Nanobody substitutions against a halobacterial output domain protein

The target is a halobacterial output domain-containing protein from Corynebacterium, or possibly one domain of it. The site combines a segment near the N-terminus with a short helix, the loop after it and nearby strands. The binder is a 119-residue nanobody.

Target sequence: MTAEPTESSAELPASISGYSDEAKSDMAEDNLSEADIQGVLDAAHDGRAEVEFDDGHFELEFEDIDVDITPDGMVLEADR

Starting nanobody: QVKLQESGGGLVQPGGSLRLSCASSVPLSSLARMGWYRQAPGKQRELVAGIFKKGFTFYADSVKGRFTISRDDAKNTVFLQMNSLTTEDTAVYYCNAILRDDDDYDDYWGQGTQVTVSS

Structure prediction before any mutation:
């Protein structure tokens, strides 16, 4: 049986695959490191972060850091 | 308090399947996320799969494509369907639930159920 996506089958990325130009700019502006962003993704995996899915990407919030990330692991935005 | 009761573990041959269940004492809609973790002898506990209140999922790379997490809100139960099992899947499997309250969260754990994959 082939598993097919359903409307509730959006899947969190297992790892970060990259950072957009906007995300890099945001991180520099808000003094966020790649380790900080990884920490938010790790918290999301363990259920410690708030997780929403909207407009084709996840919105993660952990310890006042907001991260927008696609299912492929591309970080779109990050701020504090 | 949230009480979690796992069931469905057992002995299975390589290539076999098992379906784990985790019954919750509270409605699943009141929980932010439920997850399955496992701990093999001599190893640290690892996250296997998770399912969020709105239905988003997470799978560890080692189980992706073989395991499926699902939920039945009417039965207050989360399931883990485990297919194509190998000896590397032998572990105690724990159900976890996250209850979020304002800015904090509490996590709750079941007692675990043993899965043994052996010929």
């Amino acid at each position: 049986m082939t598993a097919e996506p359903t409307e509730s089958s959006a899947e969190l990325p297992a790892s970060i695959s990259g950072y957009s130009d906007e995300a890099k700019s945001d991180m520099a502006e808000d003094n966020l490191s790649e380790a900080d962003i990884q920490g938010v993704l790790d918290a999301a995996h363990d259920g410690r972060a708030e997780v929403e899915f909207d407009d084709g990407h996840f919105e993660l919030e952990f310890e006042d850091i907001d991260v927008d990330i696609t299912p492929d692991g591309m970080v779109l935005e990050a701020d504090r | 308090q949230v009480k979690l009761q796992e069931s469905g573990g057992g002995l299975v041959q390589p290539g076999g399947s098992l379906r784990l269940s985790c019954a919750s004492s509270v409605p699943l809609s009141s929980l932010a996320r439920m997850g399955w973790y496992r701990q093999a002898p001599g190893k640290q506990r690892e996250l296997v799969a998770g399912i969020f209140k709105k239905g988003f999922t997470f799978y560890a790379d080692s189980v992706k494509g073989r395991f499926t997490i699902s939920r039945d809100d009417a039965k207050n139960t989360v399931f883990l369907q485990m297919n194509s099992l190998t000896t590397e899947d032998t572990a105690v499997y724990y159900c976890n639930a996250i209850l979020r309250d304002d800015d904090d969260y509490d996590d709750y754990w079941g007692q675990g159920t043993q899965v043994t994959v052996s010929s």

All structures and outcomes here come from a model's predictions, and none is measured. Residues are numbered sequentially along each chain, without an antibody numbering scheme. Each mutant is made from, and compared with, the parent sequence, meaning the best design up to that point.

Mutant 1 puts histidine in place of Arg33 in CDR1 and tyrosine in place of Phe56 in CDR2. Arg33 hydrogen-bonds to the backbone of target His45 and rests against Asp46 and Gly47, while Phe56 lies on target Val51, Glu52, Phe53 and Phe58. Per the model, binding moves sharply downward. No reliable pose emerges, so the loss cannot be traced to either substitution.

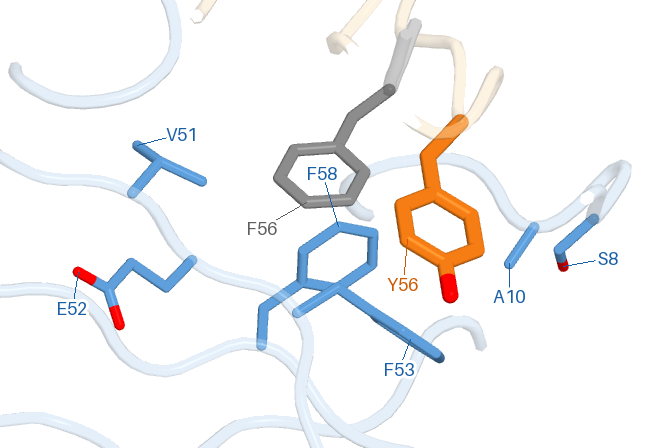
Tyrosine in place of Phe56 near target Val51, Glu52, Phe53 and Phe58, with the old side chain gray, the new one orange and target residues blue. These views use one predicted model apiece and draw its polar contacts as dashes; the text follows the consensus of the predictions, so the two can differ.

Mutant 2 has glutamate in place of Phe56, the ring on the target's strands. The predicted outcome is a greatly destabilized complex, with no dependable pose. A likely reason is that glutamate removes aromatic packing and brings a negative charge close to target Glu52.

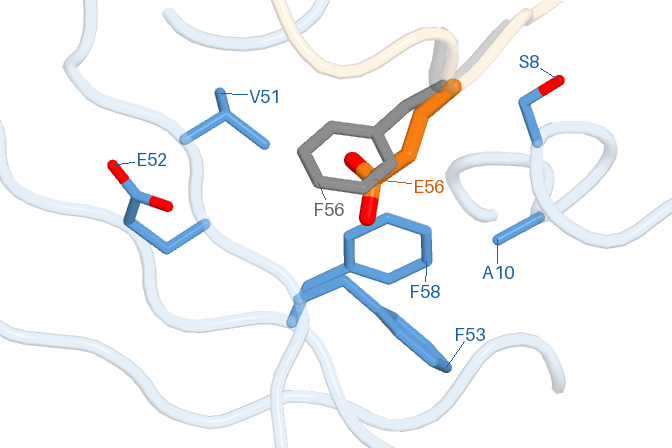
Glutamate in place of Phe56, overlaid on the parent pose near target Val51, Glu52, Phe53 and Phe58.

Mutant 3 has histidine in place of Arg100 in CDR3. The arginine hydrogen-bonds to the backbone of target Gly47, Arg48 and Ala49 and lies against Glu50. At first pass, this seems to hurt predicted binding badly. The model cannot place the binder with confidence. Histidine, shorter and mostly neutral, probably lacks the reach and hydrogen-bond donors to hold this loop.

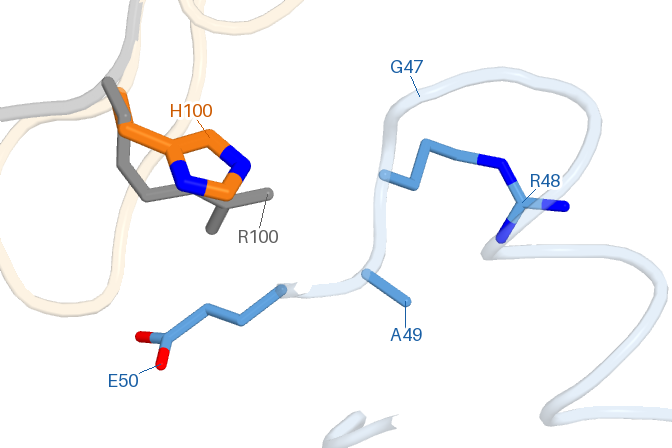
Histidine in place of Arg100, overlaid on the parent pose near target Gly47, Arg48, Ala49 and Glu50.

Mutant 4 combines histidine in place of Arg33, which meets target His45 to Gly47, with asparagine in place of Tyr105, a CDR3 residue resting on target Arg48. This binder is predicted to fall far short of the parent sequence. Its pose is uncertain. Aromatic rings pair well with arginine, so losing the tyrosine may matter, but the substitutions cannot be separated.

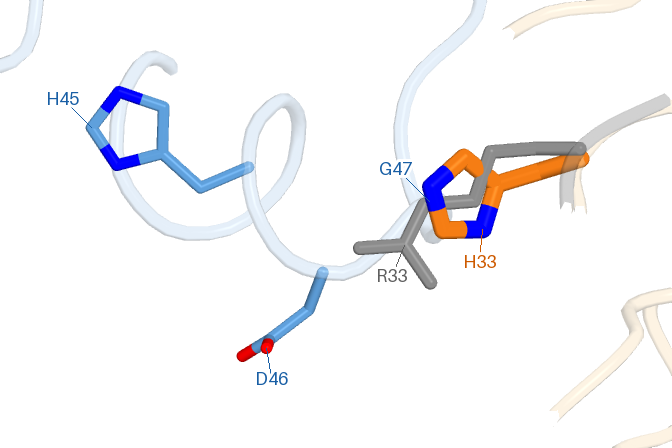
Histidine in place of Arg33, overlaid on the parent pose near target His45, Asp46 and Gly47.

Mutant 5 has tyrosine in place of Phe52, a CDR2 residue touching target Leu12 and Val51. Modelled binding drops steeply, and no trustworthy pose remains. The only addition is a hydroxyl, which may find neither room nor a polar partner among these hydrophobic neighbours.

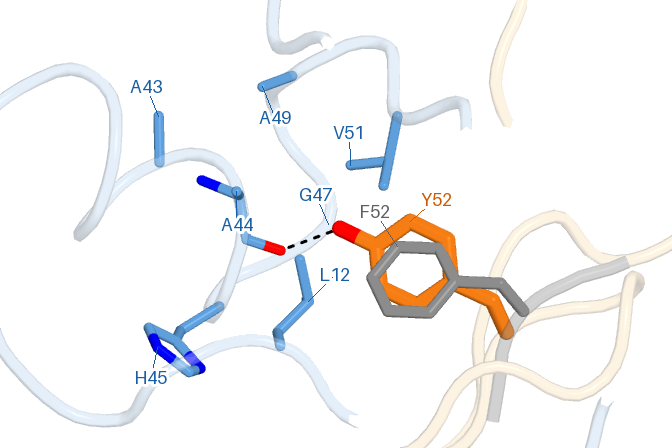
Tyrosine in place of Phe52, with target Leu12, Ala44, Gly47 and Val51 among the residues drawn.

Mutant 6 puts serine in place of both Thr57 and Tyr105. The backbone of Thr57, in CDR2, pairs with that of target Ala10 and Leu12, and Tyr105 contacts target Arg48. The computed result is a much less stable complex without a settled pose. Serine can make the same backbone bonds, but it favors an extended strand less than threonine does and offers Arg48 no ring. Either effect could contribute.

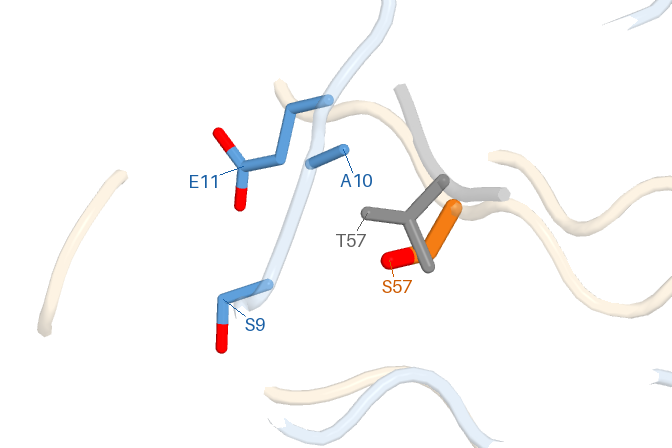
Serine in place of Thr57, beside target Ser9, Ala10 and Glu11.

Mutant 7 has isoleucine in place of Phe58 and leucine in place of Tyr59, both in CDR2. The binder's Phe58 sits against target Leu12, Ala14 and His45, and Tyr59 against target Glu11. The pair appears very damaging to predicted binding. No credible pose is found. Isoleucine may be a poor replacement for a flat ring beside His45, though it is not tested alone.

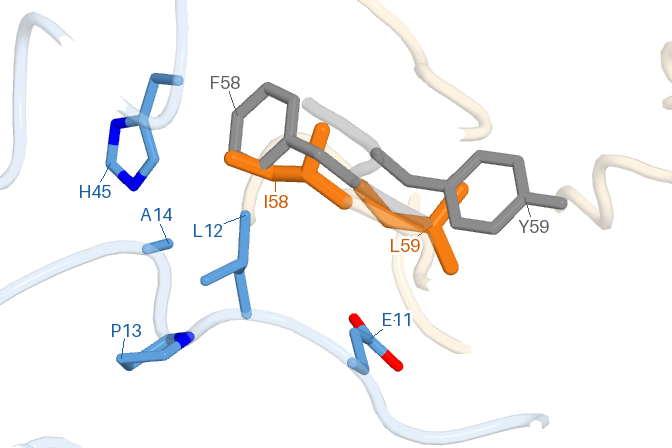
Isoleucine in place of Phe58 and leucine in place of Tyr59, near target Glu11, Leu12, Ala14 and His45.

Mutant 8 has asparagine in place of Phe58, the ring on target Leu12, Ala14 and His45, and lysine in place of Ile98, a CDR3 residue touching target Gly47. In the model it underperforms the parent sequence. Asn58 hydrogen-bonds to the side chain and backbone of target His45 but leaves Leu12 and Ala14. Lys98 still touches target Gly47 and bonds to the Asp46 backbone. Arg100 gains a salt bridge to target Glu50 while losing its bonds to Gly47 and Arg48, and Phe52 leaves target Leu12. The new polar contacts apparently do not repay what is lost.

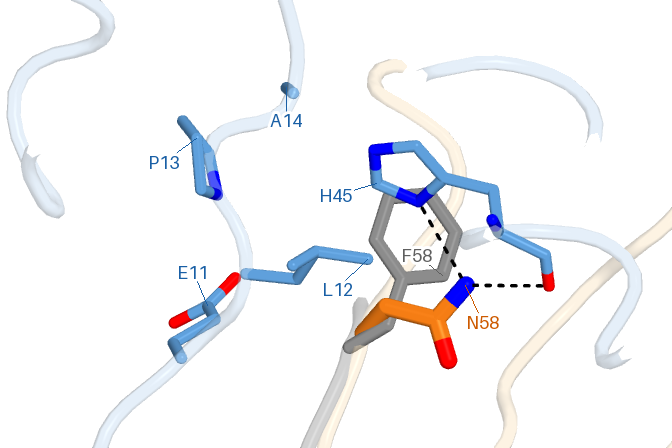
Asparagine in place of Phe58, near target Leu12, Ala14 and His45.

Mutant 9 puts histidine in place of Arg33 and valine in place of Met34, both in CDR1. Arg33 engages target His45 to Gly47, whereas Met34 has no consistent target contact. Per the model, binding moves upward, and this becomes the parent sequence. His33 keeps the arginine's backbone hydrogen bond and packing, Val34 stays off the target, and Phe52 gains contact with target Gly47. Valine may adjust how the loop sits, but neither substitution can be credited alone. Histidine at 33, also present in mutants 1 and 4, is evidently acceptable in this setting.

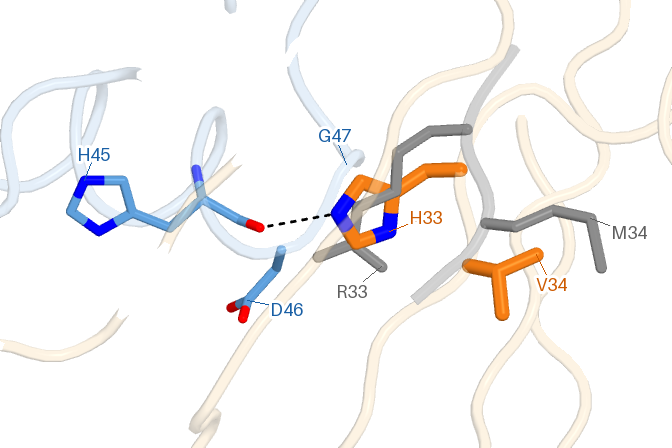
Histidine in place of Arg33 and valine in place of Met34, with target His45, Asp46 and Gly47.

Mutant 10 has asparagine in place of Lys54 and valine in place of Phe56. Lys54, in CDR2, forms a salt bridge with target Glu52, and Phe56 now touches target Glu7 and Ala10 as well as the strands. The predicted outcome is strong destabilization. The binder adopts a different pose, with Asn54 bonding to target Asp21 and the Tyr19 backbone, and Val56 on target Met74. Removing the charge and the ring together probably leaves too little to hold CDR2 at its original site.

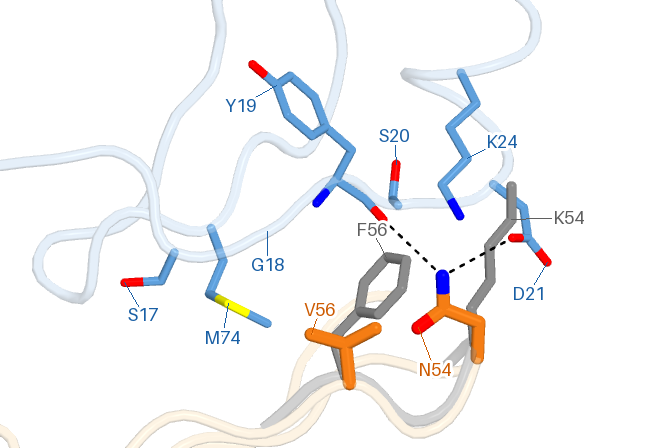
Valine in place of Phe56 and asparagine in place of Lys54, with the parent overlaid on the new pose near target Tyr19, Asp21 and Met74.

Mutant 11 has valine in place of Ile98, which rests on target Gly47. This seems to cost a great deal of predicted binding, and the pose is no longer reliable. Glycine has no side chain to meet the binder halfway, so valine, one carbon smaller, may fall short of it.

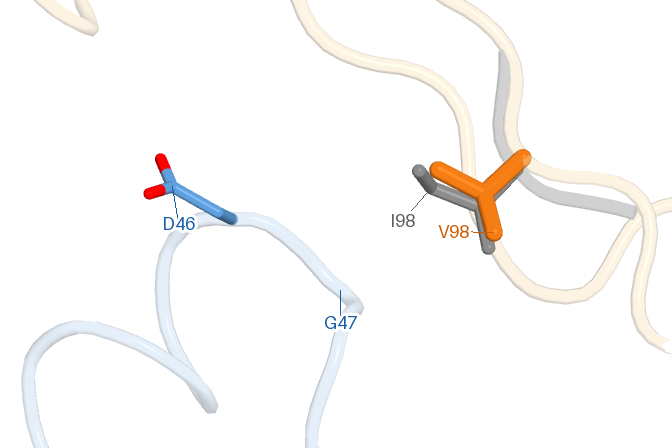
Valine in place of Ile98, overlaid on the parent pose near target Asp46 and Gly47.

Mutant 12 has asparagine in place of Gly55, a CDR2 residue that only grazes target Ser8. The binder is expected to do far worse than the parent sequence, and it has no well-defined pose. So faint a contact does not explain the loss. The turn may need glycine's flexibility or small size.

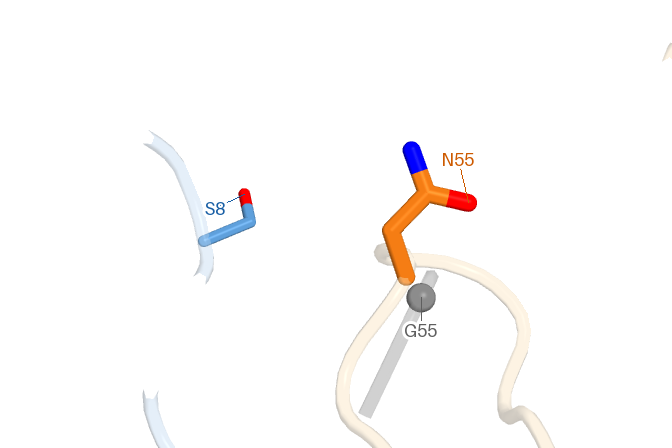
Asparagine in place of Gly55, near target Ser8.

Mutant 13 puts methionine in place of Phe58, now touching target Ala14 and His45, and asparagine in place of Tyr105, which lies on target Arg48. Computed binding falls a long way, leaving no convincing pose. Aromatic rings are lost from separate parts of the interface, and either loss could be responsible.

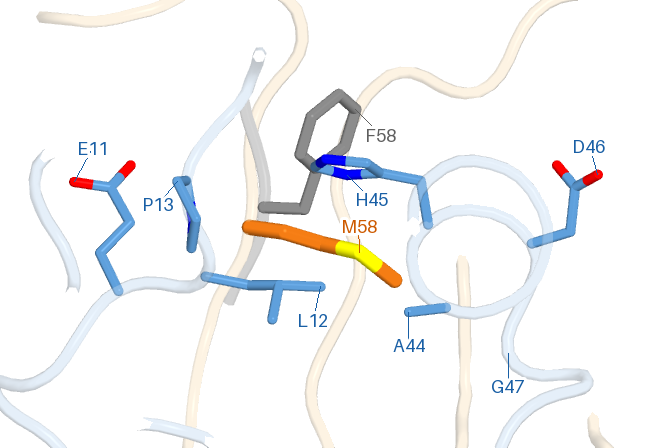
Methionine in place of Phe58, with target Leu12, Ala44 and His45 among the residues drawn.

Mutant 14 has tyrosine in place of Phe58 and isoleucine in place of Tyr59. The old residues contact target Ala14 and His45, and target Glu11, respectively. The predicted outcome is a more stable complex, and both substitutions pass into the parent sequence. Tyr58 and Ile59 keep those same partners. In the framework, Leu47 gains packing on target Asp46, while Tyr37 loses its hydrogen bond to that residue. Unlike the other replacements at 58, tyrosine preserves the ring, which may be why it fits, although the contacts do not clearly explain the gain.

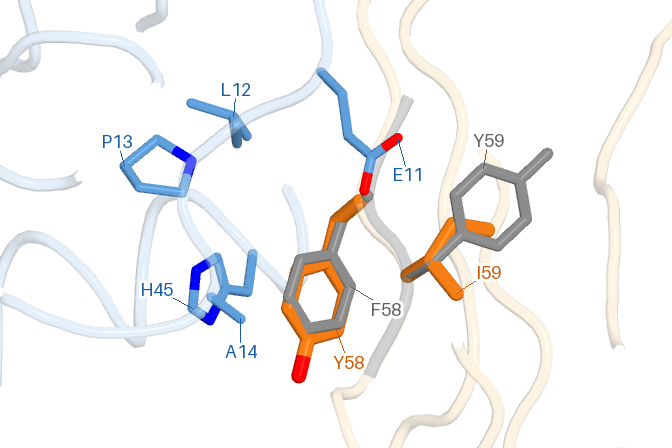
Tyrosine in place of Phe58 and isoleucine in place of Tyr59, near target Glu11, Ala14 and His45.

Mutant 15 puts phenylalanine in place of both Tyr58, on target Ala14 and His45, and Tyr105, on target Arg48. Removing these hydroxyls seems to hurt predicted binding. Both rings keep their partners. Tyr37 regains its bond to target Asp46, Leu47 loses its packing there, and Phe56 loses touch with target Ser8. The reversal around Asp46 suggests that the hydroxyl at 58 influences how the binder sits, but position 105 may share in the loss.

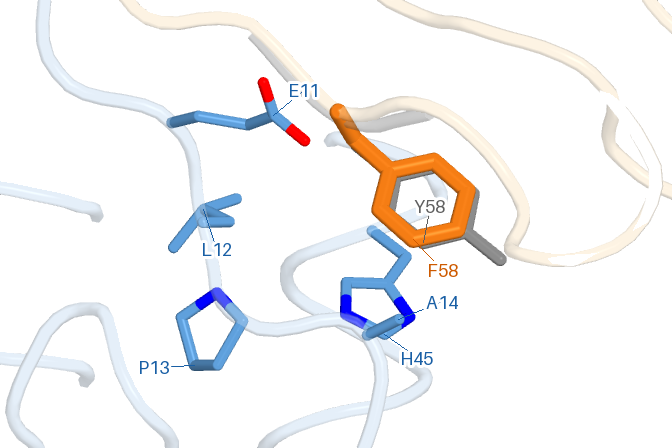
Phenylalanine in place of Tyr58, near target Ala14 and His45.

Mutant 16 has serine in place of Lys54, which makes the salt bridge to target Glu52 and a backbone hydrogen bond to target Ser8. The binder is predicted to trail the parent sequence by a wide margin, with no secure pose. Serine could keep a backbone bond but not the salt bridge, so the long, positive side chain is probably what matters.

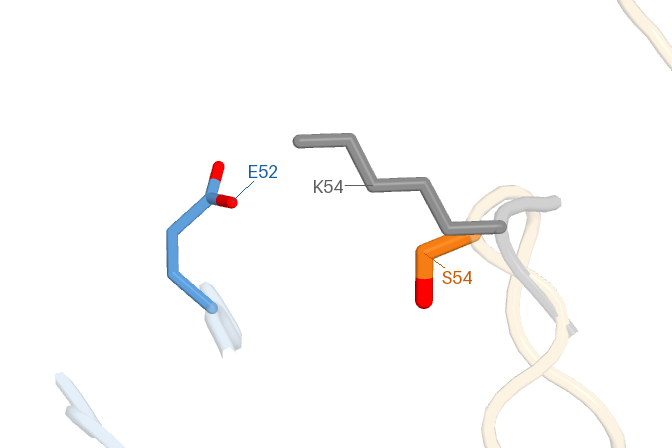
Serine in place of Lys54, overlaid on the parent pose near target Glu52.

Mutant 17 has tyrosine in place of Phe56, which packs against target Ser8, Val51, Glu52, Phe53 and Phe58 and shares a backbone hydrogen bond with Ser8. Per the model, binding moves upward, and the substitution is kept. Tyr56 gives up the Ser8 contacts but retains the strand packing and adds hydrogen bonds to target Glu52 and the Phe53 backbone. The hydroxyl likely helps because it finds partners while the ring stays seated. Mutant 1 carries the same substitution and fares very poorly, so the benefit appears to depend on the surrounding sequence.

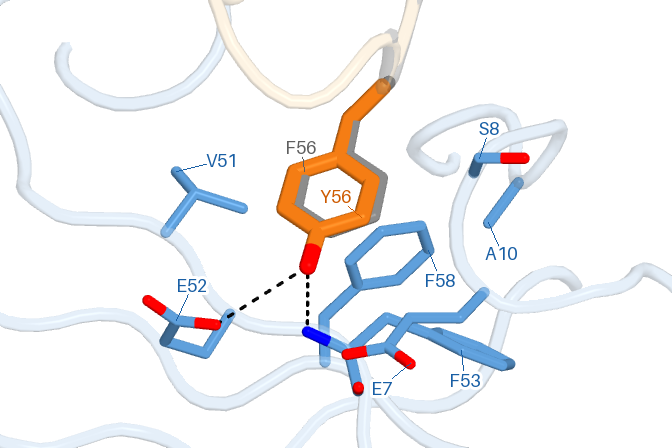
Tyrosine in place of Phe56, near target Ser8, Val51, Glu52, Phe53 and Phe58.

Mutant 17 is the best design overall, with a confidently modelled interface and predicted binding far above that of the start. It differs from the start by His33, Val34, Tyr56, Tyr58 and Ile59.

Final nanobody: QVKLQESGGGLVQPGGSLRLSCASSVPLSSLAHVGWYRQAPGKQRELVAGIFKKGYTYIADSVKGRFTISRDDAKNTVFLQMNSLTTEDTAVYYCNAILRDDDDYDDYWGQGTQVTVSS

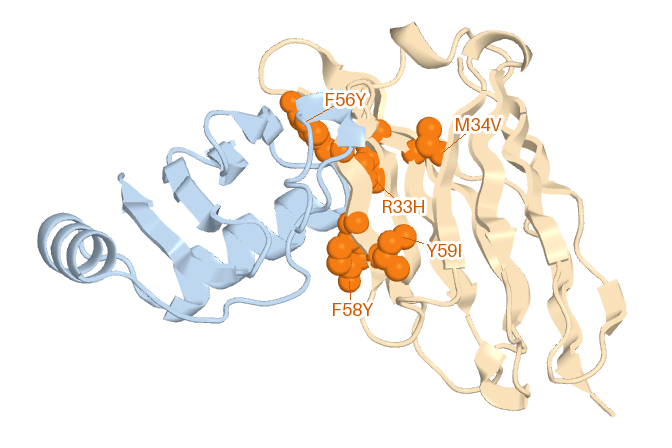
The whole final complex, with the target pale blue, the binder pale orange and side chains that differ from the start as orange spheres.

For this target, the predictions favor a binder with an aromatic CDR2. That means phenylalanine at 52 against target Ala44, Gly47 and Val51, tyrosine at 56 on the target's strands, and a ring at 58, probably best as tyrosine, against target Ala14 and His45. The loop also does best with Lys54 paired to target Glu52 and with glycine at 55. The backbone of Thr57 pairs with target Ala10 and Leu12, and framework Lys64 forms a salt bridge with target Glu11.

Along the target's His45 to Glu50 stretch, the predictions favor Arg100 for backbone hydrogen bonds, Ile98 against target Gly47, and His33 together with Val34. Tyr105 on target Arg48 is worth keeping, although it is never changed alone. The changes to avoid are an acid at 56, a hydroxyl on the ring at 52, asparagine at 55, and shorter side chains at 54, 98 or 100. Every mutant lacking a ring at 56, 58 or 105 is also predicted to bind less well.